# Designing a minibinder against antitoxin RelB

The target is antitoxin RelB from the Terrabacteria group.

Target sequence: MAVVPLGEVRNRLSEYVAEVELTHERITITRHGHPAAVLISADDLASIEETLEVLRTPGASEAIREGLADVAAGRFVSNDEIRNRYTAR

Starting binder: SNEKLNTLALRIARIMVENKDKLDEARRKYIQGEDGYKEAFEDVIKEIEEEFKKTSKDKDKEEFFYKVLEFYLKGYLSLEQFIGLVVQFIISR

The two are predicted to dock like this:
Amino acid sequence: MAVVPLGEVRNRLSEYVAEVELTHERITITRHGHPAAVLISADDLASIEETLEVLRTPGASEAIREGLADVAAGRFVSNDEIRNRYTAR
Amino acid sequence: SNEKLNTLALRIARIMVENKDKLDEARRKYIQGEDGYKEAFEDVIKEIEEEFKKTSKDKDKEEFFYKVLEFYLKGYLSLEQFIGLVVQFIISR
Repeated sequence: MAVVPLGEVRNRLSEYVAEVELTHERITITRHGHPAAVLISADDLASIEETLEVLRTPGASEAIREGLADVAAGRFVSNDEIRNRYTAR
Repeated sequence: SNEKLNTLALRIARIMVENKDKLDEARRKYIQGEDGYKEAFEDVIKEIEEEFKKTSKDKDKEEFFYKVLEFYLKGYLSLEQFIGLVVQFIISR
């Protein structure tokens, strides 16, 4: 993660915006030697925010992990198993 | 990289989990030959379609979603397997 003083970011803002978009890394902007802000691509922020939404949605992370594991292993339910759930009772 | 595709895949998976009861009801109606299966999940499908439209140029991925949806409705897939196939196809090359 790059650390850049605010004055330098101000002077070369377009270059730093292009850098985060290209590299998908974050830039920590300092003021008086202290971290004050972070420059991050809009796509990376959207990805982080959706990951947080998945984590706060009950069962979503587990369902995704289980589904990907089943697909990788070639595991699928039999047609009769699911249909039997809905047979007239 | 493909951060937009990762976001799309996760968002669609979340929508599916949030609406698992509607998807199950639609599947039940479809398997039992009961009328109204489309109405049972219409709002879910519309929400998913809007997410594909936001990503643009991925009509092949949306078409794949509908093929997997048909398999789910026919009872060939669990919800998790439906999710896994859709996520894998969206993010893979």

All structures and outcomes described here are computed, and none has been measured experimentally.

## Helix 4 and its partners in helix 1

Trial 1, R14Y+Q81Y, comes out far behind the starting design in the prediction. In that design, the first incumbent, binder R14 forms a salt bridge with target E50 and rests against E53, V54 and T57. Binder Q81 hydrogen-bonds to target D70 and the backbone of R75 and V77, and lies against F76. The variant cannot be placed reliably on the target, and either tyrosine could be responsible.

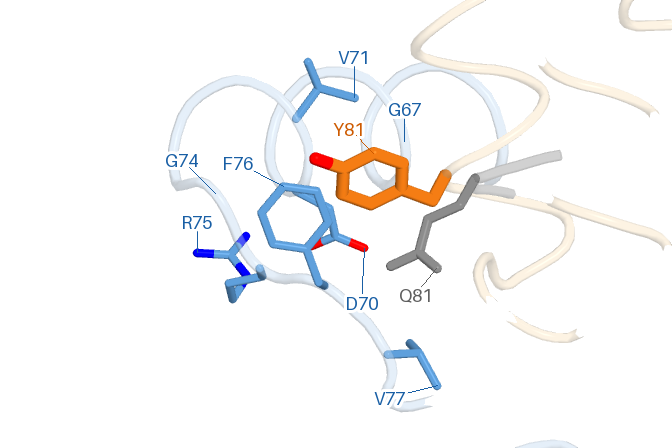
Q81Y beside target D70, R75, F76 and V77, with the old side chain gray, the new one orange and the target blue. These views use one predicted model apiece and draw its polar contacts as dashes; the discussion ignores those that don't recur across predictions.

Trial 2, R27D+Q81W, is a much poorer predicted binder. Binder R27, in helix 1, normally touches target I82 and hydrogen-bonds to Y86. Again no dependable complex emerges. A bulky ring may fit badly at position 81, but the charge reversal at 27 is an equally open suspect.

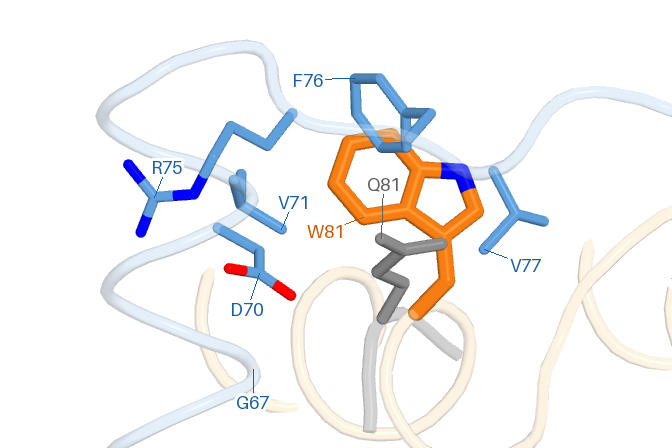
Q81W laid onto the earlier design's pose, near target D70, R75, F76 and V77.

In trial 3, E80K+Q81M, predicted binding is essentially unchanged. Binder K80 turns a like-charge pairing with target E66 into a salt bridge. M81 gives up the glutamine's hydrogen bonds but lies against target D70, V71, R75 and F76. Gains and losses may cancel, and the incumbent stays.

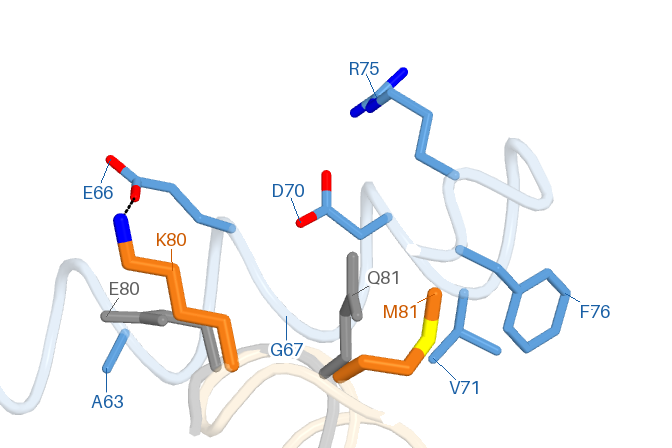
E80K+Q81M with target A63, E66, D70, V71, R75 and F76.

Q81R alone, in trial 4, is predicted to be strongly deleterious. The arginine forms a salt bridge with target D70 and keeps the backbone bond to R75, but loses the F76 contact and the bond to V77. It also sits near the positive charge of R75. A site bordered by both charges plausibly prefers a neutral side chain.

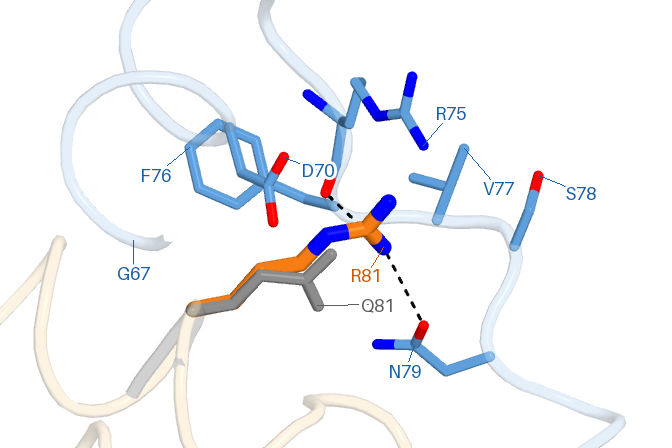
Q81R among target D70, R75, F76 and V77.

## Along helix 1

Trial 5, E3L+R27N, comes out behind in the prediction. Binder E3 touches target D43 and hydrogen-bonds to S47, whereas L3 finds no lasting partner here. The shorter N27 still touches target Y86 but loses its hydrogen bond and the I82 contact, and binder D24 loses its own bond to Y86. Both ends of the helix give up contacts, so the cost cannot be assigned to one mutation.

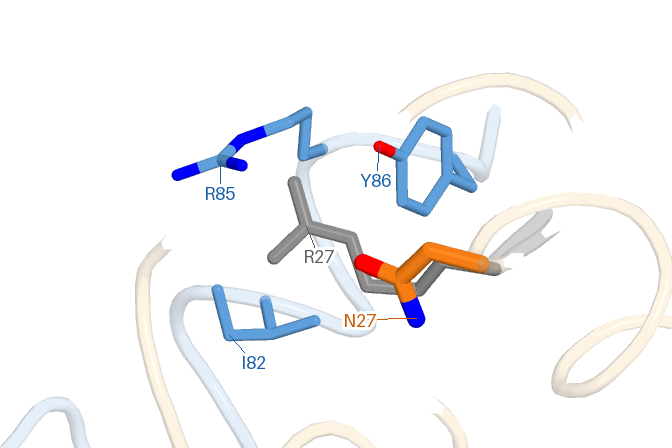
R27N beside target I82, R85 and Y86.

Predicted binding is sharply reduced in trial 6, R11M+L85M. In the incumbent, binder R11 makes a second salt bridge to target E50, and L85 in helix 4 sits against target V71 and F76. The variant has no reliable placement, leaving open whether the lost charge or the reshaped nonpolar side chain matters more.

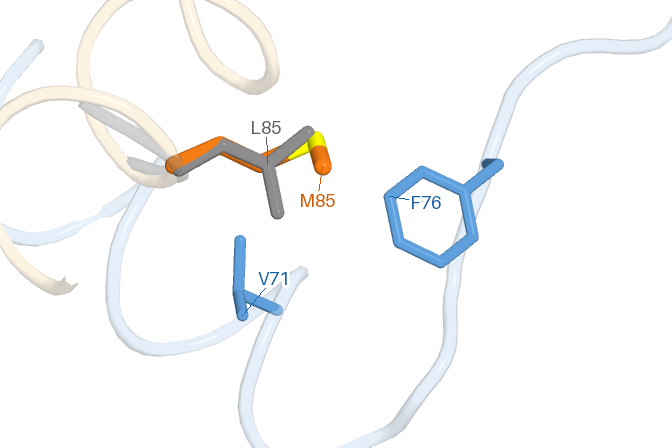
L85M laid onto the earlier design's pose, next to target V71 and F76.

Trial 7, D24N, gives a poorer predicted binder. The aspartate hydrogen-bonds to target Y86, while the asparagine only grazes it. The two are nearly the same size, which suggests that the negative charge is useful here, near the target's arginine-rich C-terminus.

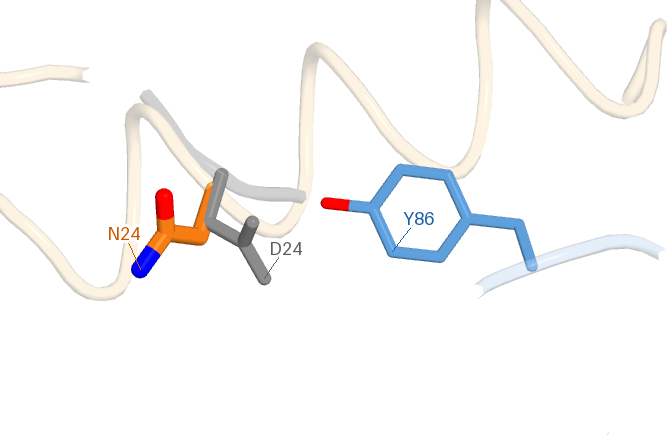
D24N next to target Y86.

R11Y, in trial 8, falls far behind in the prediction, with no trustworthy model of the complex. This time the mutation at position 11 stands alone. Tyrosine cannot replace the salt bridge to target E50, and together with trial 6 this points to a need for positive charge.

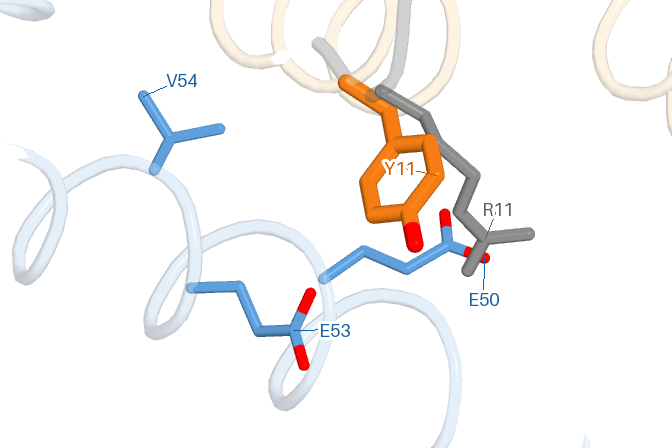
R11Y with target E50, E53 and V54.

## The loop before helix 4 and the N-terminus

Trial 9, S1L+Y76E, is predicted to be deleterious. Binder S1 has no stable contact, and L1 adds only glancing ones. In the loop, the Y76 ring rests on target N79, whereas E76 makes a backbone hydrogen bond to it. Binder K4 and T7 also lose contacts with target D43 and E50, respectively. Losing the ring may be costly, but the two mutations are not separated.

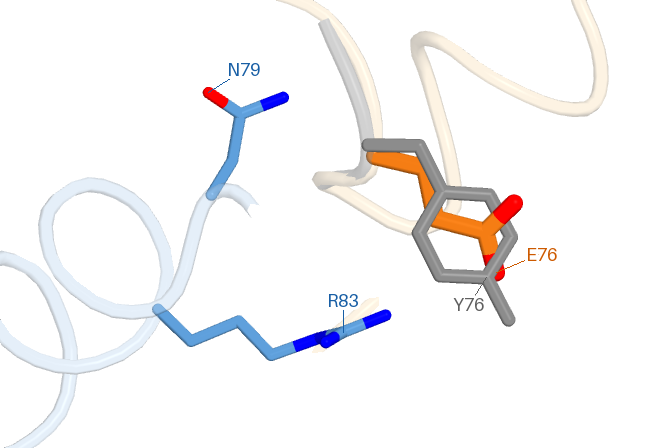
Y76E near target N79 and R83.

Trial 10, L77A, comes out ahead in the prediction and becomes the incumbent. The leucine lies against target F76, while the alanine only brushes F76 and V77. Binder F71, in helix 3, now reaches target F76, and D24 adds a backbone hydrogen bond to target Y86, although Q32 no longer rests on that ring. The smaller side chain probably lets neighboring groups settle closer to the target.

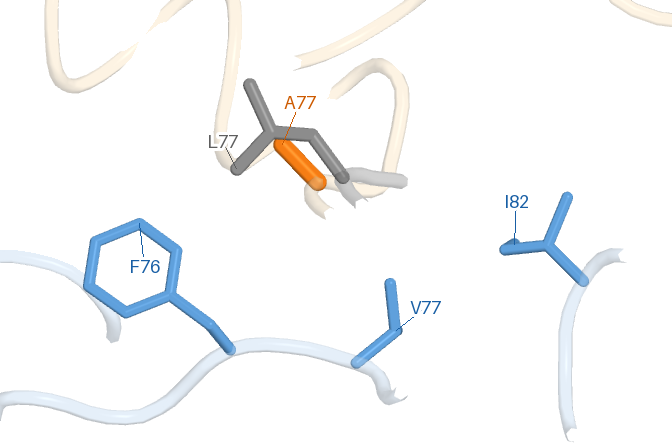
L77A beside target F76, V77 and I82.

Predicted binding improves again in trial 11, E3I+N6R, and both mutations are carried forward with L77A. Binder E3 hydrogen-bonds to target S47 but sits near the acidic D44. I3 trades that bond and the charge conflict for close contact with D43, D44 and S47, and binder T7 now rests on S47 too. Neither N6 nor R6 holds a target contact. Relief of repulsion at position 3 is a reasonable explanation, though the arginine could contribute by attracting this acidic region from a distance.

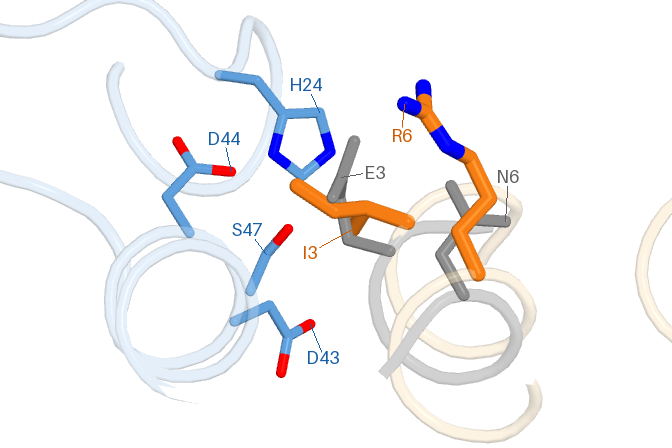
E3I+N6R, shown with target H24, D43, D44 and S47.

## The flanks of helix 4

Trial 12, Q81E, is a poorer predicted binder than the new incumbent. Glutamate keeps the contact with target F76 and the backbone bond to V77, but loses the bonds to D70 and R75 and brings like charge up to D70. Glutamine can both donate and accept hydrogen bonds without carrying a charge, which probably explains its fit here.

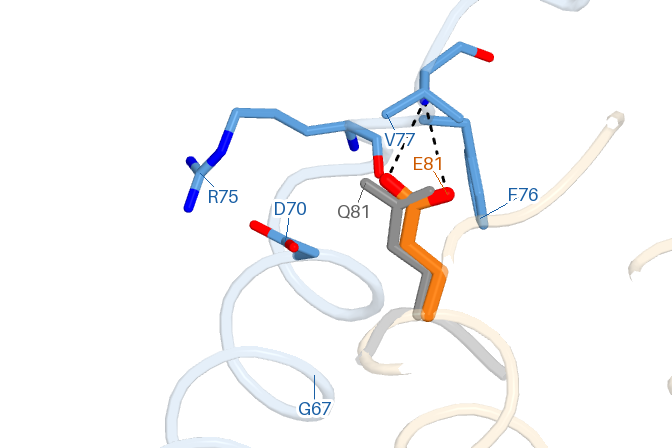
Q81E among target D70, R75, F76 and V77.

Trial 13, K59G+Q88K, is predicted to be neutral and is not kept. Binder position 59, in helix 3, has no persistent target contact with either residue. At position 88, glutamine and lysine alike only skim target L68 and V71, so there appears to be little to gain or lose.

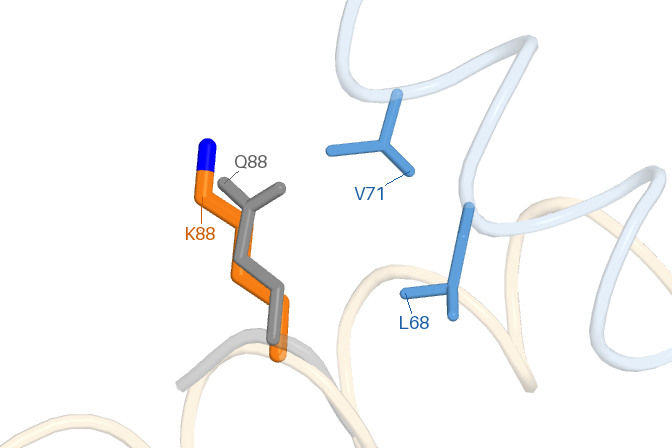
Q88K near target L68 and V71.

With G75S, in trial 14, predicted binding is reduced. Binder G75, in the loop, makes a backbone-to-backbone hydrogen bond with target N79. Serine loses it, and neighboring binder K74 loses its bond to N79 as well. Glycine can adopt backbone angles that strain other residues, and the loop may rely on that freedom.

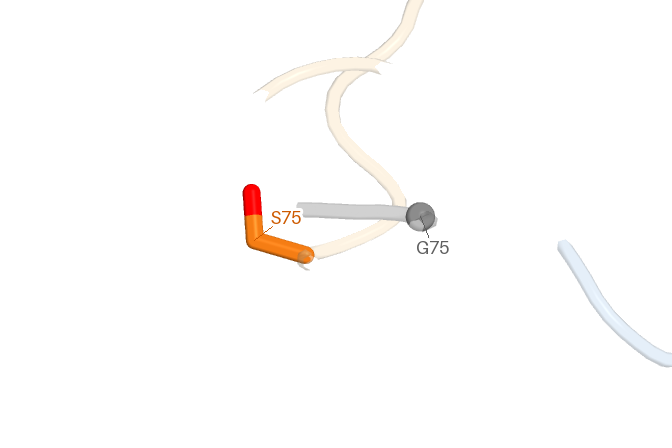
G75S, with the old binder laid onto the new pose and no target residue close enough to be drawn.

## Side-chain size on helices 1 and 4

Trial 15, I3L, comes out level in the prediction, so isoleucine stays. Leucine touches the same target residues, D43, D44 and S47, although binder T7 slips off S47. Either nonpolar isomer seems acceptable, which hints that R27N was the more costly mutation in trial 5, albeit on a different background.

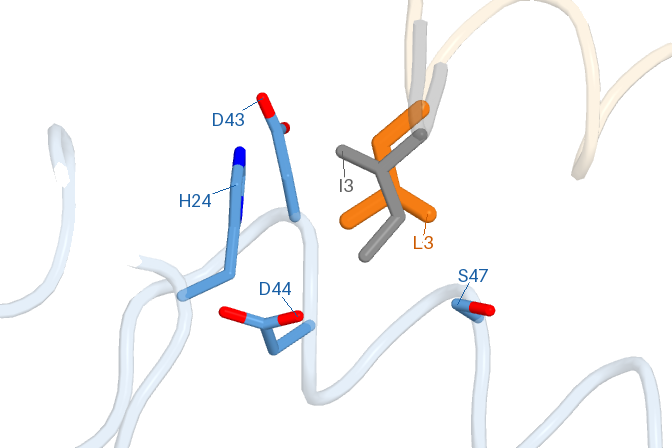
I3L with target H24, D43, D44 and S47.

A13L, in trial 16, is predicted to be deleterious. Binder A13 sits against target I64, and leucine reaches V54 as well. However, binder T7 loses target S47 and E50, and R14 loses V54. Despite some new contacts elsewhere, the extra bulk appears to shift helix 1 from its preferred seat.

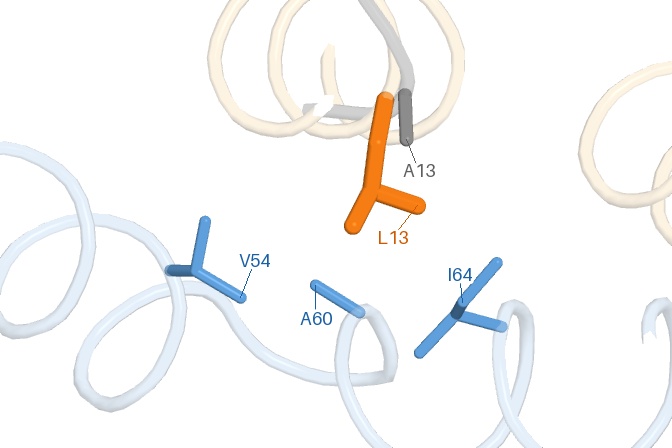
A13L among target V54, A60 and I64.

Trial 17, S78T+E80P, leaves predicted binding about the same, and the incumbent stands. Binder T78, in the loop, adds only a faint touch on target I82. P80, early in helix 4, keeps the contacts with target A63 and E66 without the like-charge pairing. Around target Y86, binder Q32 gains contacts while D24 and R27 lose some, perhaps offsetting any benefit.

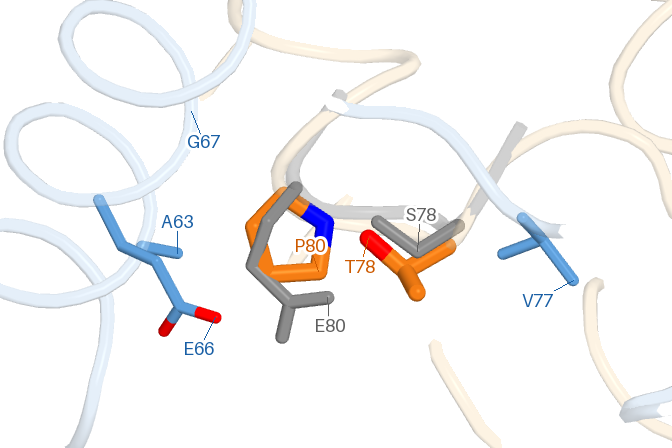
S78T+E80P with target A63, E66, G67 and V77.

D24E, in trial 18, is predicted to be neutral and is not adopted. In the incumbent, D24 hydrogen-bonds to target Y86 and forms a salt bridge with R89, whereas E24 makes only slight contact with Y86. The contacts do not explain this tolerance. Comparison with D24N suggests that retaining the charge matters more than the exact geometry.

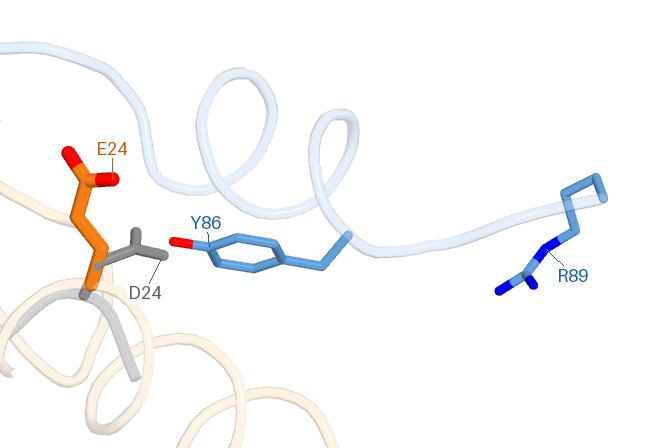
D24E near target Y86 and R89.

Trial 19, R11K, is neither a better nor a poorer predicted binder, and arginine is retained. Lysine still lies against target E50, though without a defined salt bridge. Set beside the methionine and tyrosine variants, this suggests that a flexible, positive side chain is enough.

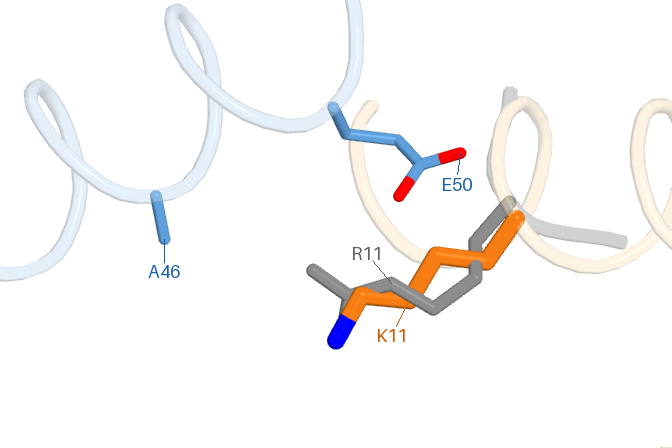
R11K beside target A46 and E50.

## What the target wants from a binder

The best design is the one from trial 11. It carries E3I+N6R+L77A and is a better predicted binder than the starting design, with a confidently modelled interface.

Final binder: SNIKLRTLALRIARIMVENKDKLDEARRKYIQGEDGYKEAFEDVIKEIEEEFKKTSKDKDKEEFFYKVLEFYLKGYASLEQFIGLVVQFIISR

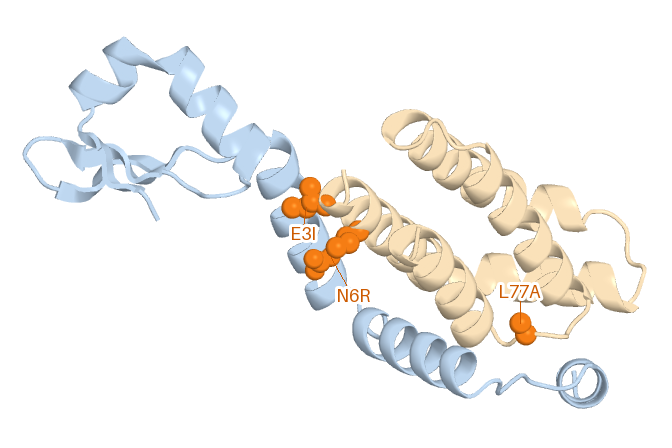
The whole final complex, with the target pale blue, the binder pale orange and the side chains that differ from the start as orange spheres.

Along helix 1, the predictions favor positive charge facing target E50: arginine or lysine at binder position 11, alongside R14, which was never changed alone. They favor a small residue at 13, against target I64, and an acidic one at 24, with R27 retained beside target Y86. Isoleucine and leucine serve equally at position 3, near target D43 and D44, although the predicted gain there cannot be separated from N6R.

In the loop, the predictions favor glycine at binder position 75 for backbone pairing with target N79, and alanine over leucine at 77. In helix 4, they favor an uncharged side chain of moderate size at 81. Glutamine bonds to both target D70 and the nearby backbone, and methionine is tolerated together with E80K. Binder L10, V17, I83, L85 and V87 supply nonpolar contacts with target V54, A60, I64, L68, V71 and F76, though none was tested singly.

The changes to avoid, by these predictions, are removing the charge at 11 or 24, adding either charge at 81, and enlarging 13 or 75. Aromatic rings at 81 are also suspect, although they were tried only alongside other mutations.